# Fitting a nanobody to an MmgE/PrpD family protein

This site poses a problem of mixed chemistry. Aromatic rings and prolines lie among acidic and basic side chains, so a binder must cover nonpolar surface without leaving neighbouring charges poorly paired. The target is an MmgE/PrpD family protein from Cryptosporangium, possibly a single domain of it, and the binder is a nanobody.

Target sequence: MTPSSPYGPASFAEVYPDVVAAGSLATALGRAAADAGLDLGEIQAADPMVVLEWAEVRSVTPEGRPLWVRTTPFERVFGIDGRSHDGQRLRGGTSDLTEVARAAAAWRSGATFEEIRRAAAFLLP

Starting nanobody: DVQLVESGGGLVQPGGSLRLSCAASESLSEKTILAWYRQGPGEQRELVAVIYPFDSTSYADSVKGRFTISRDNAKNMVYLLMSNLRPEDTAVYYCNRLKGGPWGQGTQVTVSS

The two are predicted to dock like this:
């Protein structure tokens, strides 16, 4: 009966109701972007076993590395990891998918690291 | 599907340390999200630590600051370094993909004076 929860006492649904309602992190992120008037292009969930936990925002260049977005299991934090066009590591976490969408949109627009951080203050220096 | 086999458990005194190992039967992708779980006597299995791509990690509050998850993709290994062990850490420890398949046999850790 009672399965182990990777999220301790709180269920995934209690921590990430928006992701559950959307059916995937990719869809949840896309909705947050659309509500903010942002276009993130195609957002993928490359592994069907972790569609709630992982999403990839495609680079505007075909050979570019995607921006990775993830949930975390112990508290509400959406993490990102990627690289700016000027070569800086993009890392950070926030409880707000709209902030993730703003960071991703700035990154896709070709903004520098400093410009992306202005749009998304949750990013680590 | 990848098979994950735990080892390195044992009997240790409170305050002691152990390193658990988890061997994968085939190459682990950089994108694979791996975790350690544990199940104490009469308890439900609980998540202890998670390692994400690029070695980002998350820990349960009960082990934060004492346990370190790591991986070596070249060796197809995942590790859990446990320090300052307490009797409450007594459990069978399991390695798996986050939301992974069948559980292995696990490795027993017993913290006892």

All structures and binding changes here are computed predictions, not measurements. Residues are numbered sequentially along each chain, without an antibody numbering scheme, and every mutation is in the binder.

## 1. Phe54Asn

Phe54, in CDR2, rests against the target's Arg65, Trp68 and Asp81. The predicted outcome of Phe54Asn is improved engagement, and it is carried forward. Asn54 contacts the target's Trp54 and Trp68 and hydrogen-bonds to Asp81. The amide probably helps by giving that carboxylate a partner, which a phenyl ring cannot do.

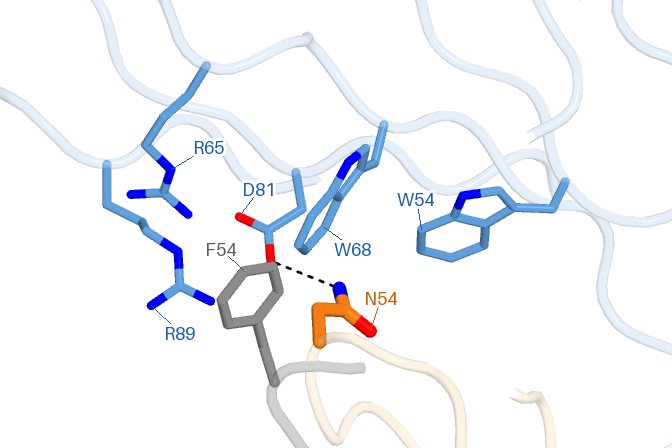
Phe54Asn, with the old side chain gray, the new one orange, and target residues including Trp54, Trp68 and Asp81 blue. In every panel, a dashed line is a polar contact in that particular model; the description keeps to bonds found in a majority of the models.

## 2. Tyr52Arg

Tyr52, also in CDR2, lies against the target's Trp54 and Arg70 and hydrogen-bonds to the Thr71 backbone. In the Tyr52Arg variant, the modelled hold on the target is far weaker. No reliable pose emerges, though losing the ring and placing a positive charge beside target Arg70 are both plausible costs.

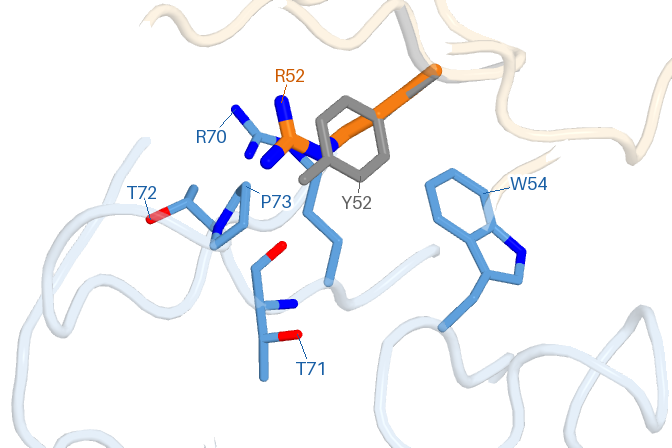
Tyr52Arg laid onto the earlier pose, with target Trp54, Arg70 and Thr71.

## 3. Ile33Val

Ile33, in CDR1, touches the target's Val50. Applied to the best design so far, Ile33Val is predicted to disfavor binding. Valine still reaches the same residue, so the contacts do not explain the loss; with one carbon fewer, it may fill the space less well.

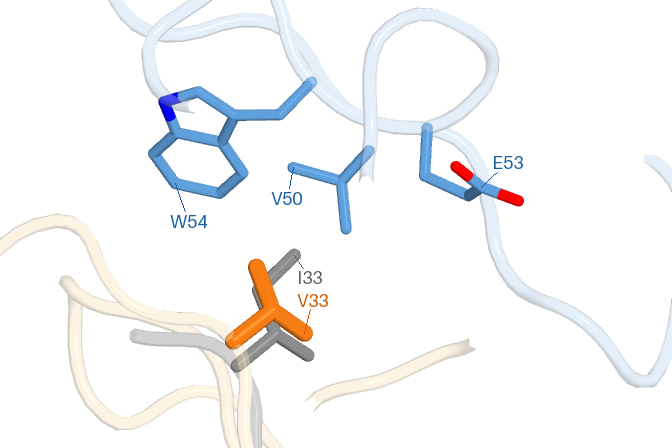
Ile33Val, with target Val50, Glu53 and Trp54.

## 4. Tyr52Glu

Here an acid replaces the ring that meets target Trp54, Arg70 and the Thr71 backbone. Taken on its own, Tyr52Glu appears in the model to disfavor binding strongly. The complex cannot be placed with confidence. Since both charges fare badly, the missing tyrosine probably matters more than the sign of its replacement.

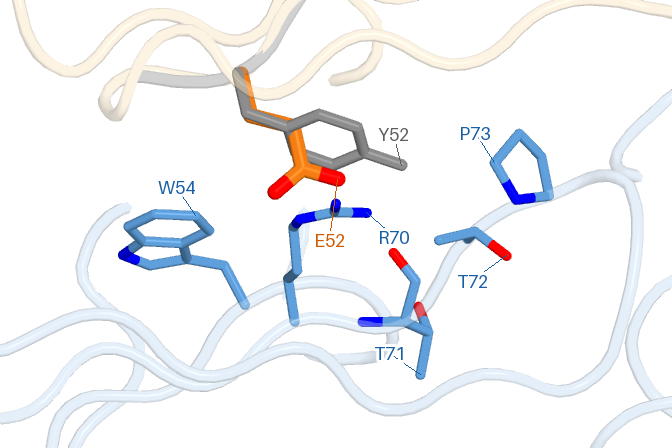
Tyr52Glu laid onto the earlier pose, with target Trp54, Arg70 and Thr71.

## 5. Tyr59His

Tyr59, in CDR2, only grazes the target's Phe74. Tyr59His is predicted to be about indistinguishable from the best design so far, and is not kept. Histidine makes the same glancing contact, as suits a peripheral position, although binder Leu98 loses touch with target Tyr7.

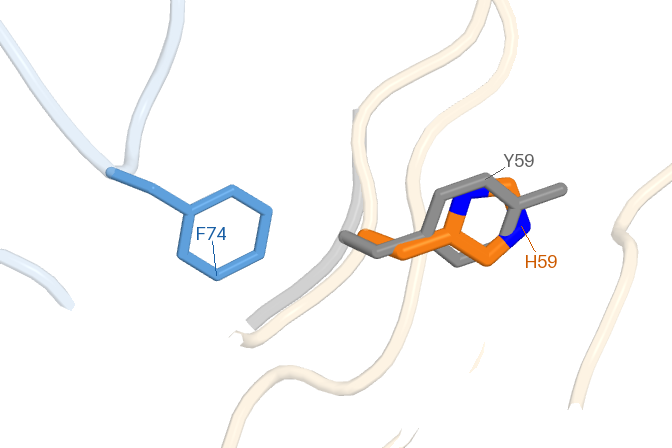
Tyr59His, with target Phe74.

## 6. Ile33Val/Tyr52Phe/Leu98Asn

Ile33 touches target Val50, Tyr52 meets Trp54, Arg70 and Thr71, and Leu98 in CDR3 lies against Tyr7 and Glu53. Built from the best design so far, Ile33Val/Tyr52Phe/Leu98Asn is the weaker predicted binder. Val33 keeps its contact, Phe52 lacks the backbone hydrogen bond, and Asn98 hydrogen-bonds to both target Tyr7 and Glu53. Ile33Val already carries a cost alone, so Asn98 cannot be judged separately.

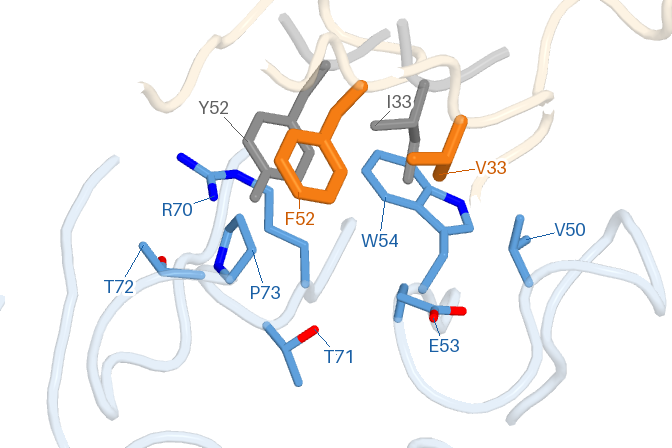
Tyr52Phe and Ile33Val, with target Val50, Trp54, Arg70 and Thr71.

## 7. Tyr52Phe

This mutation removes just the hydroxyl from the residue that contacts target Trp54 and Arg70 and bonds to Thr71. The computed outcome of Tyr52Phe is a loss of engagement, milder than with either charged replacement. The ring keeps its packing and adds target Pro73, but the hydrogen bond is gone. Ring and hydroxyl both seem to contribute.

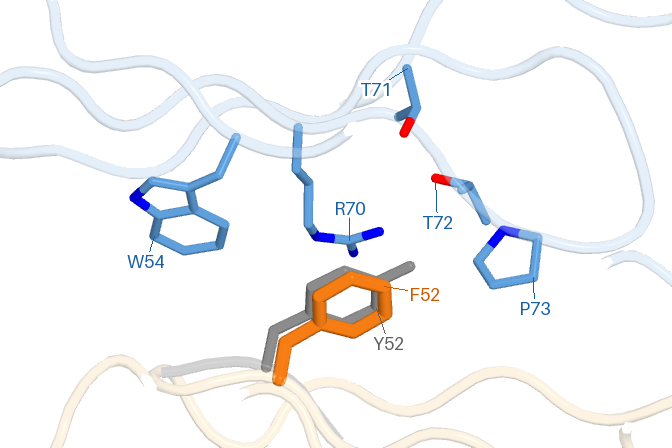
Tyr52Phe, with target Trp54, Arg70, Thr71 and Pro73.

## 8. Pro53Phe/Tyr59Lys/Lys99Pro

Pro53 sits against target Trp54, Tyr59 brushes Phe74, and Lys99 in CDR3 touches Tyr7 and forms a salt bridge with Glu53. In the Pro53Phe/Tyr59Lys/Lys99Pro variant, the predicted hold is much weaker. There is no dependable pose to inspect. Moving prolines could reshape both loops, and the lysine at 99 is lost, but these effects cannot be separated.

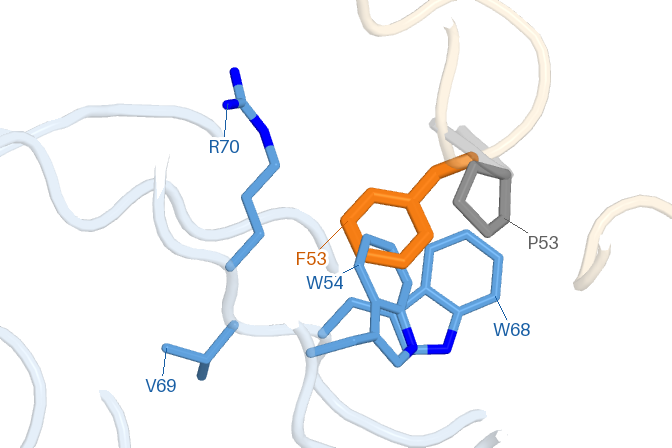
Pro53Phe laid onto the earlier pose, with target Trp54, Trp68 and Arg70.

## 9. Leu98Ile

Leu98 lies against the target's Tyr7 and Glu53. Applied to the best design so far, Leu98Ile disfavors binding in the model. Isoleucine gives up both contacts and meets target Pro6 instead. The two residues are isomers, so branching close to the backbone is the likely difficulty.

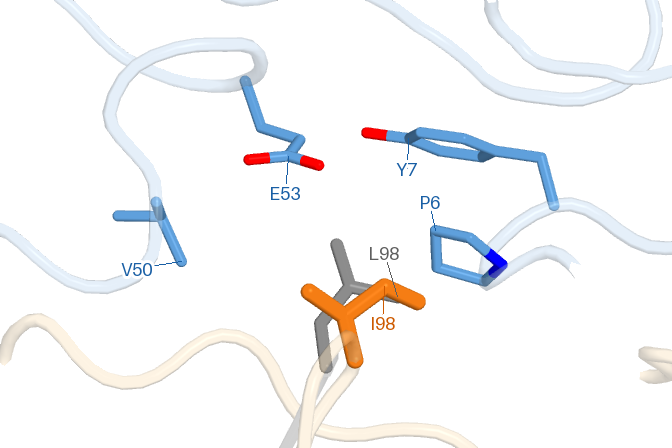
Leu98Ile, with target Pro6, Tyr7 and Glu53.

## 10. Tyr52Leu

Leucine replaces the tyrosine facing target Trp54, Arg70 and Thr71. By itself, Tyr52Leu is predicted to disfavor binding sharply. No trustworthy pose results. Set beside phenylalanine, this suggests that hydrophobicity is not enough and that a flat ring suits the neighbouring indole and guanidinium groups.

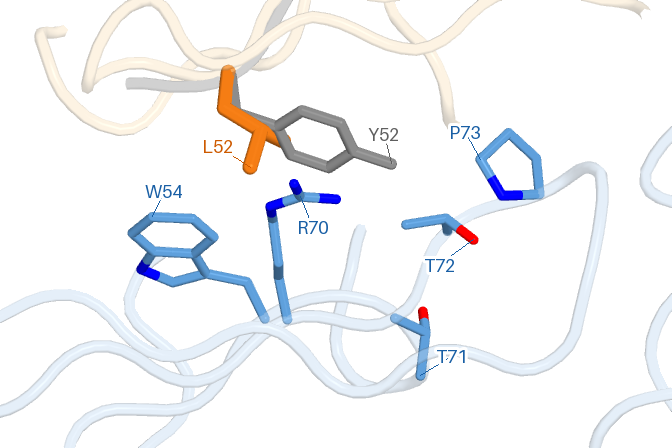
Tyr52Leu laid onto the earlier pose, with target Trp54, Arg70 and Thr71.

## 11. Lys31Asn/Ala35Leu/Tyr59Met

Lys31, in CDR1, touches target Ala46 and pairs with Glu56; Ala35 has no consistent contact, and Tyr59 skims Phe74. Lys31Asn/Ala35Leu/Tyr59Met is expected to bind about as well as the best design so far, and is not kept. Asn31 lies against target Ala46 and Asp47, while Leu35 and Met59 make only marginal contact. The salt bridge to Glu56 looks dispensable, though a new hydrogen bond from binder Tyr52 to target Tyr7 may compensate.

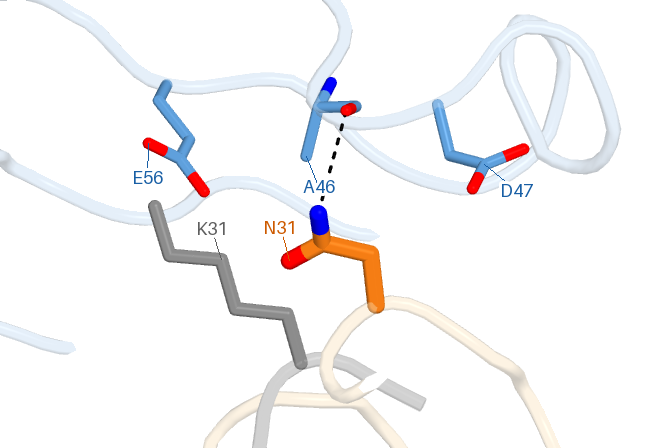
Lys31Asn, with target Ala46, Asp47 and Glu56.

## 12. Asn54Asp

Binder Asn54 contacts the target's Trp54 and Trp68 and hydrogen-bonds to Asp81. Made from the best design so far, Asn54Asp is the weaker binder by prediction. The aspartate gains a salt bridge with target Arg70 and a backbone hydrogen bond to Arg89, but sits close to Asp81. Trading a hydrogen bond for repulsion between carboxylates probably outweighs those gains.

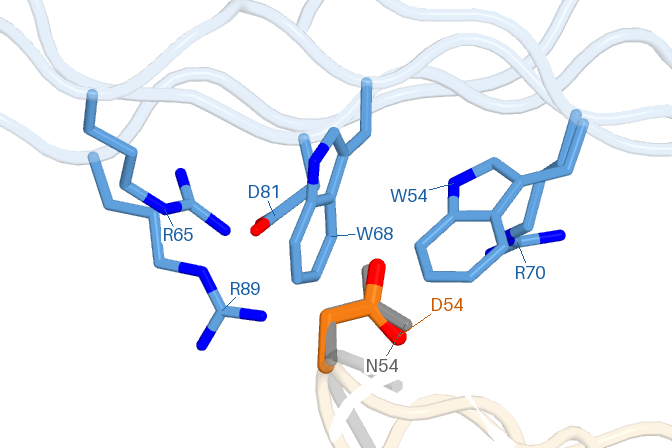
Asn54Asp, with target Trp68, Arg70, Asp81 and Arg89.

## 13. Ile33Ser/Tyr52Lys/Leu98Thr

The original side chains cover target Val50 (Ile33), Trp54, Arg70 and Thr71 (Tyr52), and Tyr7 and Glu53 (Leu98). The predicted outcome of Ile33Ser/Tyr52Lys/Leu98Thr is a large loss of engagement. The model finds no convincing arrangement. Losing the ring at 52 could be sufficient, judging from earlier trials, but all three mutations remove nonpolar surface.

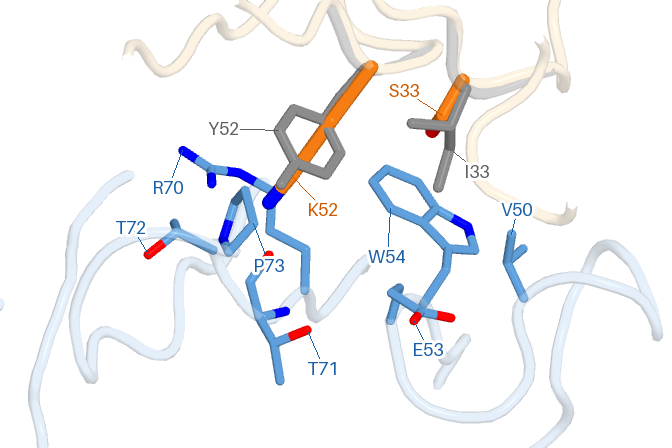
Tyr52Lys and Ile33Ser laid onto the earlier pose, with target Val50, Trp54 and Arg70.

## 14. Leu98Tyr

A phenol replaces the leucine lying against target Tyr7 and Glu53. In the Leu98Tyr variant, the predicted hold is stronger, making it the best design so far. Tyr98 itself contacts only target Glu53. Elsewhere, binder framework residues Tyr37 and Arg45 meet target Pro3, and Arg45 forms a main-chain hydrogen bond with Ser4. The gain may be indirect, through a different seating of the target's N-terminus.

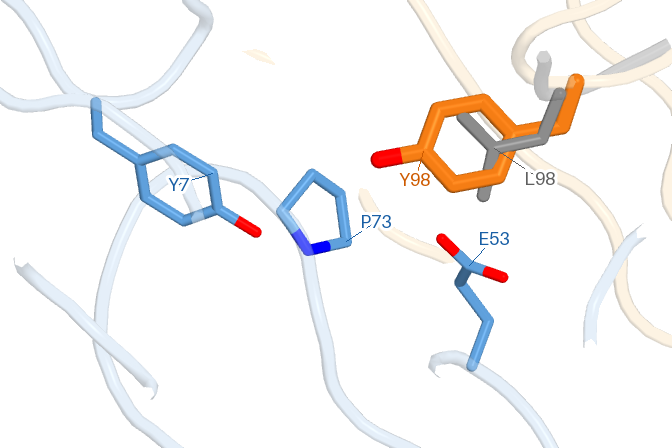
Leu98Tyr, with target Tyr7, Glu53 and Pro73.

## 15. Ser58Ala/Tyr98Leu/Lys99Asn

Ser58, in CDR2, hydrogen-bonds to target Arg70 and touches Pro73 and Phe74. Tyr98 and Lys99 both contact target Glu53, the lysine through a salt bridge. Applied to the best design so far, Ser58Ala/Tyr98Leu/Lys99Asn is computed to disfavor binding. Ala58 keeps only the packing, Leu98 still meets Glu53, and Asn99 offers it a neutral hydrogen bond. Framework packing against target Pro3 and Ser4 also disappears, and any of these changes could contribute.

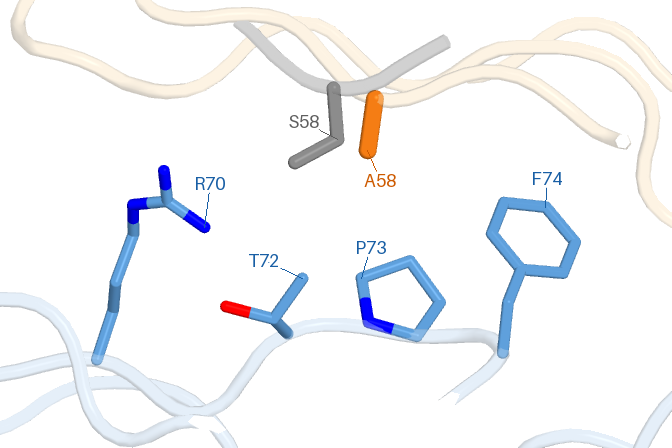
Ser58Ala, with target Arg70, Pro73 and Phe74.

## 16. Tyr52Gln

Tyr52 still lies against target Trp54 and Arg70 and bonds to the Thr71 backbone. Taken alone, Tyr52Gln appears strongly unfavorable in the prediction. The binder shifts, leaving glutamine in only faint contact with target Arg70, Thr71 and Thr72. Hydrogen-bonding capacity apparently cannot replace the ring.

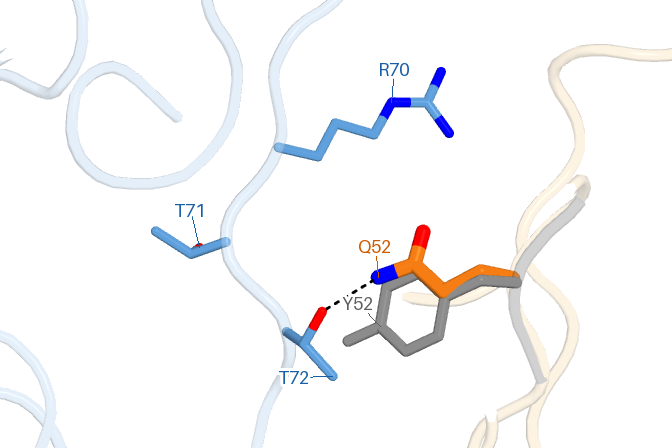
Tyr52Gln, with the old binder laid onto the new pose, and target Arg70, Thr71 and Thr72.

## 17. Lys99Ile

Lys99 lies along target Glu53 and pairs with its charge. Lys99Ile is predicted to bind far more loosely than the best design so far. Isoleucine touches target Ser5 and Glu53 but cannot form the salt bridge, and framework packing on Pro3 and Ser4 is lost. This single mutation suggests that the ion pair is important.

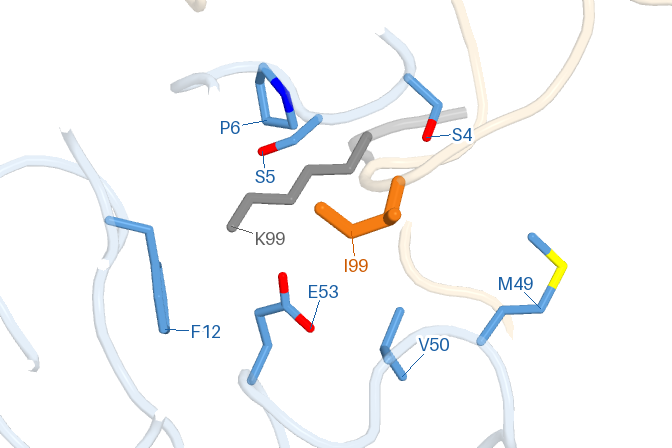
Lys99Ile, with target Ser4, Ser5 and Glu53.

## 18. Tyr98Met

Tyr98 contacts the target's Glu53. Built from the best design so far, Tyr98Met is much the weaker binder in the model. Methionine touches more target residues, reaching Pro6 and Tyr7 as well as Glu53, yet the framework again loses its packing on Pro3 and Ser4. That fits the idea that tyrosine helps by supporting the N-terminal arrangement.

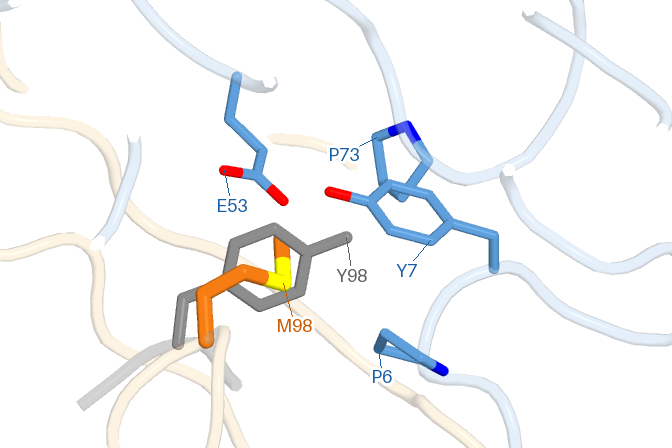
Tyr98Met, with target Pro6, Tyr7 and Glu53.

## 19. Asn54Trp/Asp55Gly/Ser58Asp

Asn54 touches target Trp54 and Trp68 and bonds to Asp81, while Asp55 has no regular partner. Ser58 bonds to target Arg70 and touches Pro73 and Phe74. The predicted outcome of Asn54Trp/Asp55Gly/Ser58Asp is improved engagement, and all three are kept.

The new indole spreads across target Trp54, Trp68, Arg70 and Asp81. Asp58 forms a salt bridge with Arg70, and binder Ser56 now hydrogen-bonds to both Arg70 and Asp81. Gly55 makes no steady contact but may let the loop adjust. Together these changes seem to outweigh lost interactions, including the bond from Tyr52 to target Thr71, though no single mutation can take the credit.

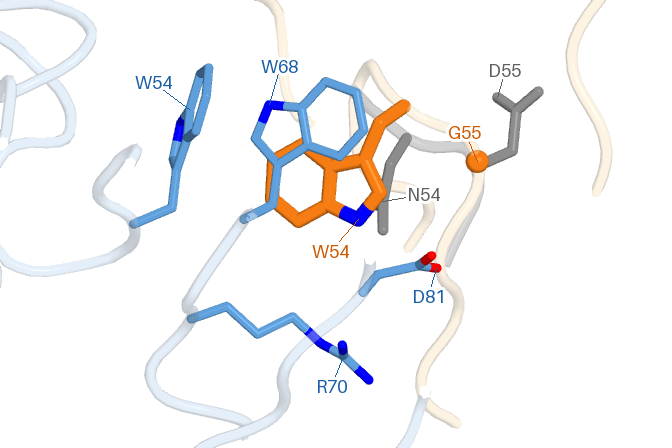
Asn54Trp and Asp55Gly, with target Trp54, Trp68, Arg70 and Asp81.

## What the predictions favor

The best design overall comes from trial 19 and differs from the start by Phe54Trp/Asp55Gly/Ser58Asp/Leu98Tyr. It is predicted to bind far better, with a confidently modelled interface.

Final nanobody: DVQLVESGGGLVQPGGSLRLSCAASESLSEKTILAWYRQGPGEQRELVAVIYPWGSTDYADSVKGRFTISRDNAKNMVYLLMSNLRPEDTAVYYCNRYKGGPWGQGTQVTVSS

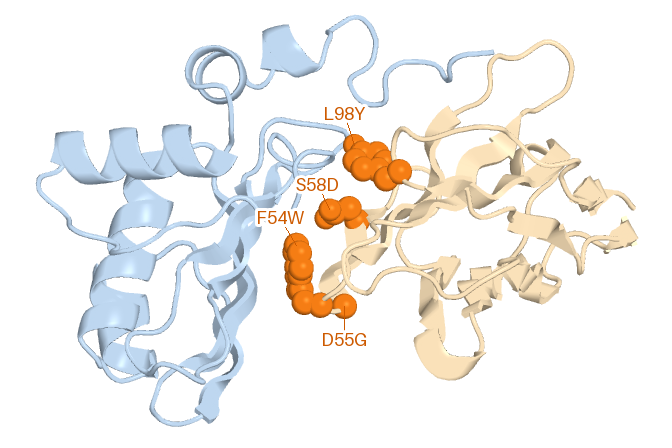
The whole final complex, with the target pale blue, the binder pale orange, and side chains that differ from the start as orange spheres.

In CDR2, the predictions favor tyrosine at binder position 52, against target Arg70. Phenylalanine costs something, and every nonaromatic replacement tried costs much more. Position 54 does well with asparagine bonding to target Asp81, or with tryptophan covering the target's two tryptophans when accompanied by Gly55 and Asp58. In that combination, Asp58 pairs with target Arg70 and Ser56 supplies a partner for Asp81.

In CDR3, the model prefers tyrosine at 98 and lysine at 99, both against target Glu53, with the framework engaging target Pro3 and Ser4. It also prefers isoleucine to valine at 33, beside target Val50. Positions 31 and 59 appear more forgiving.

The changes to avoid, according to these predictions, are removing the ring at 52, placing an acid at 54 next to target Asp81, shortening Ile33, using an aliphatic side chain at 98, and giving up the positive charge at 99.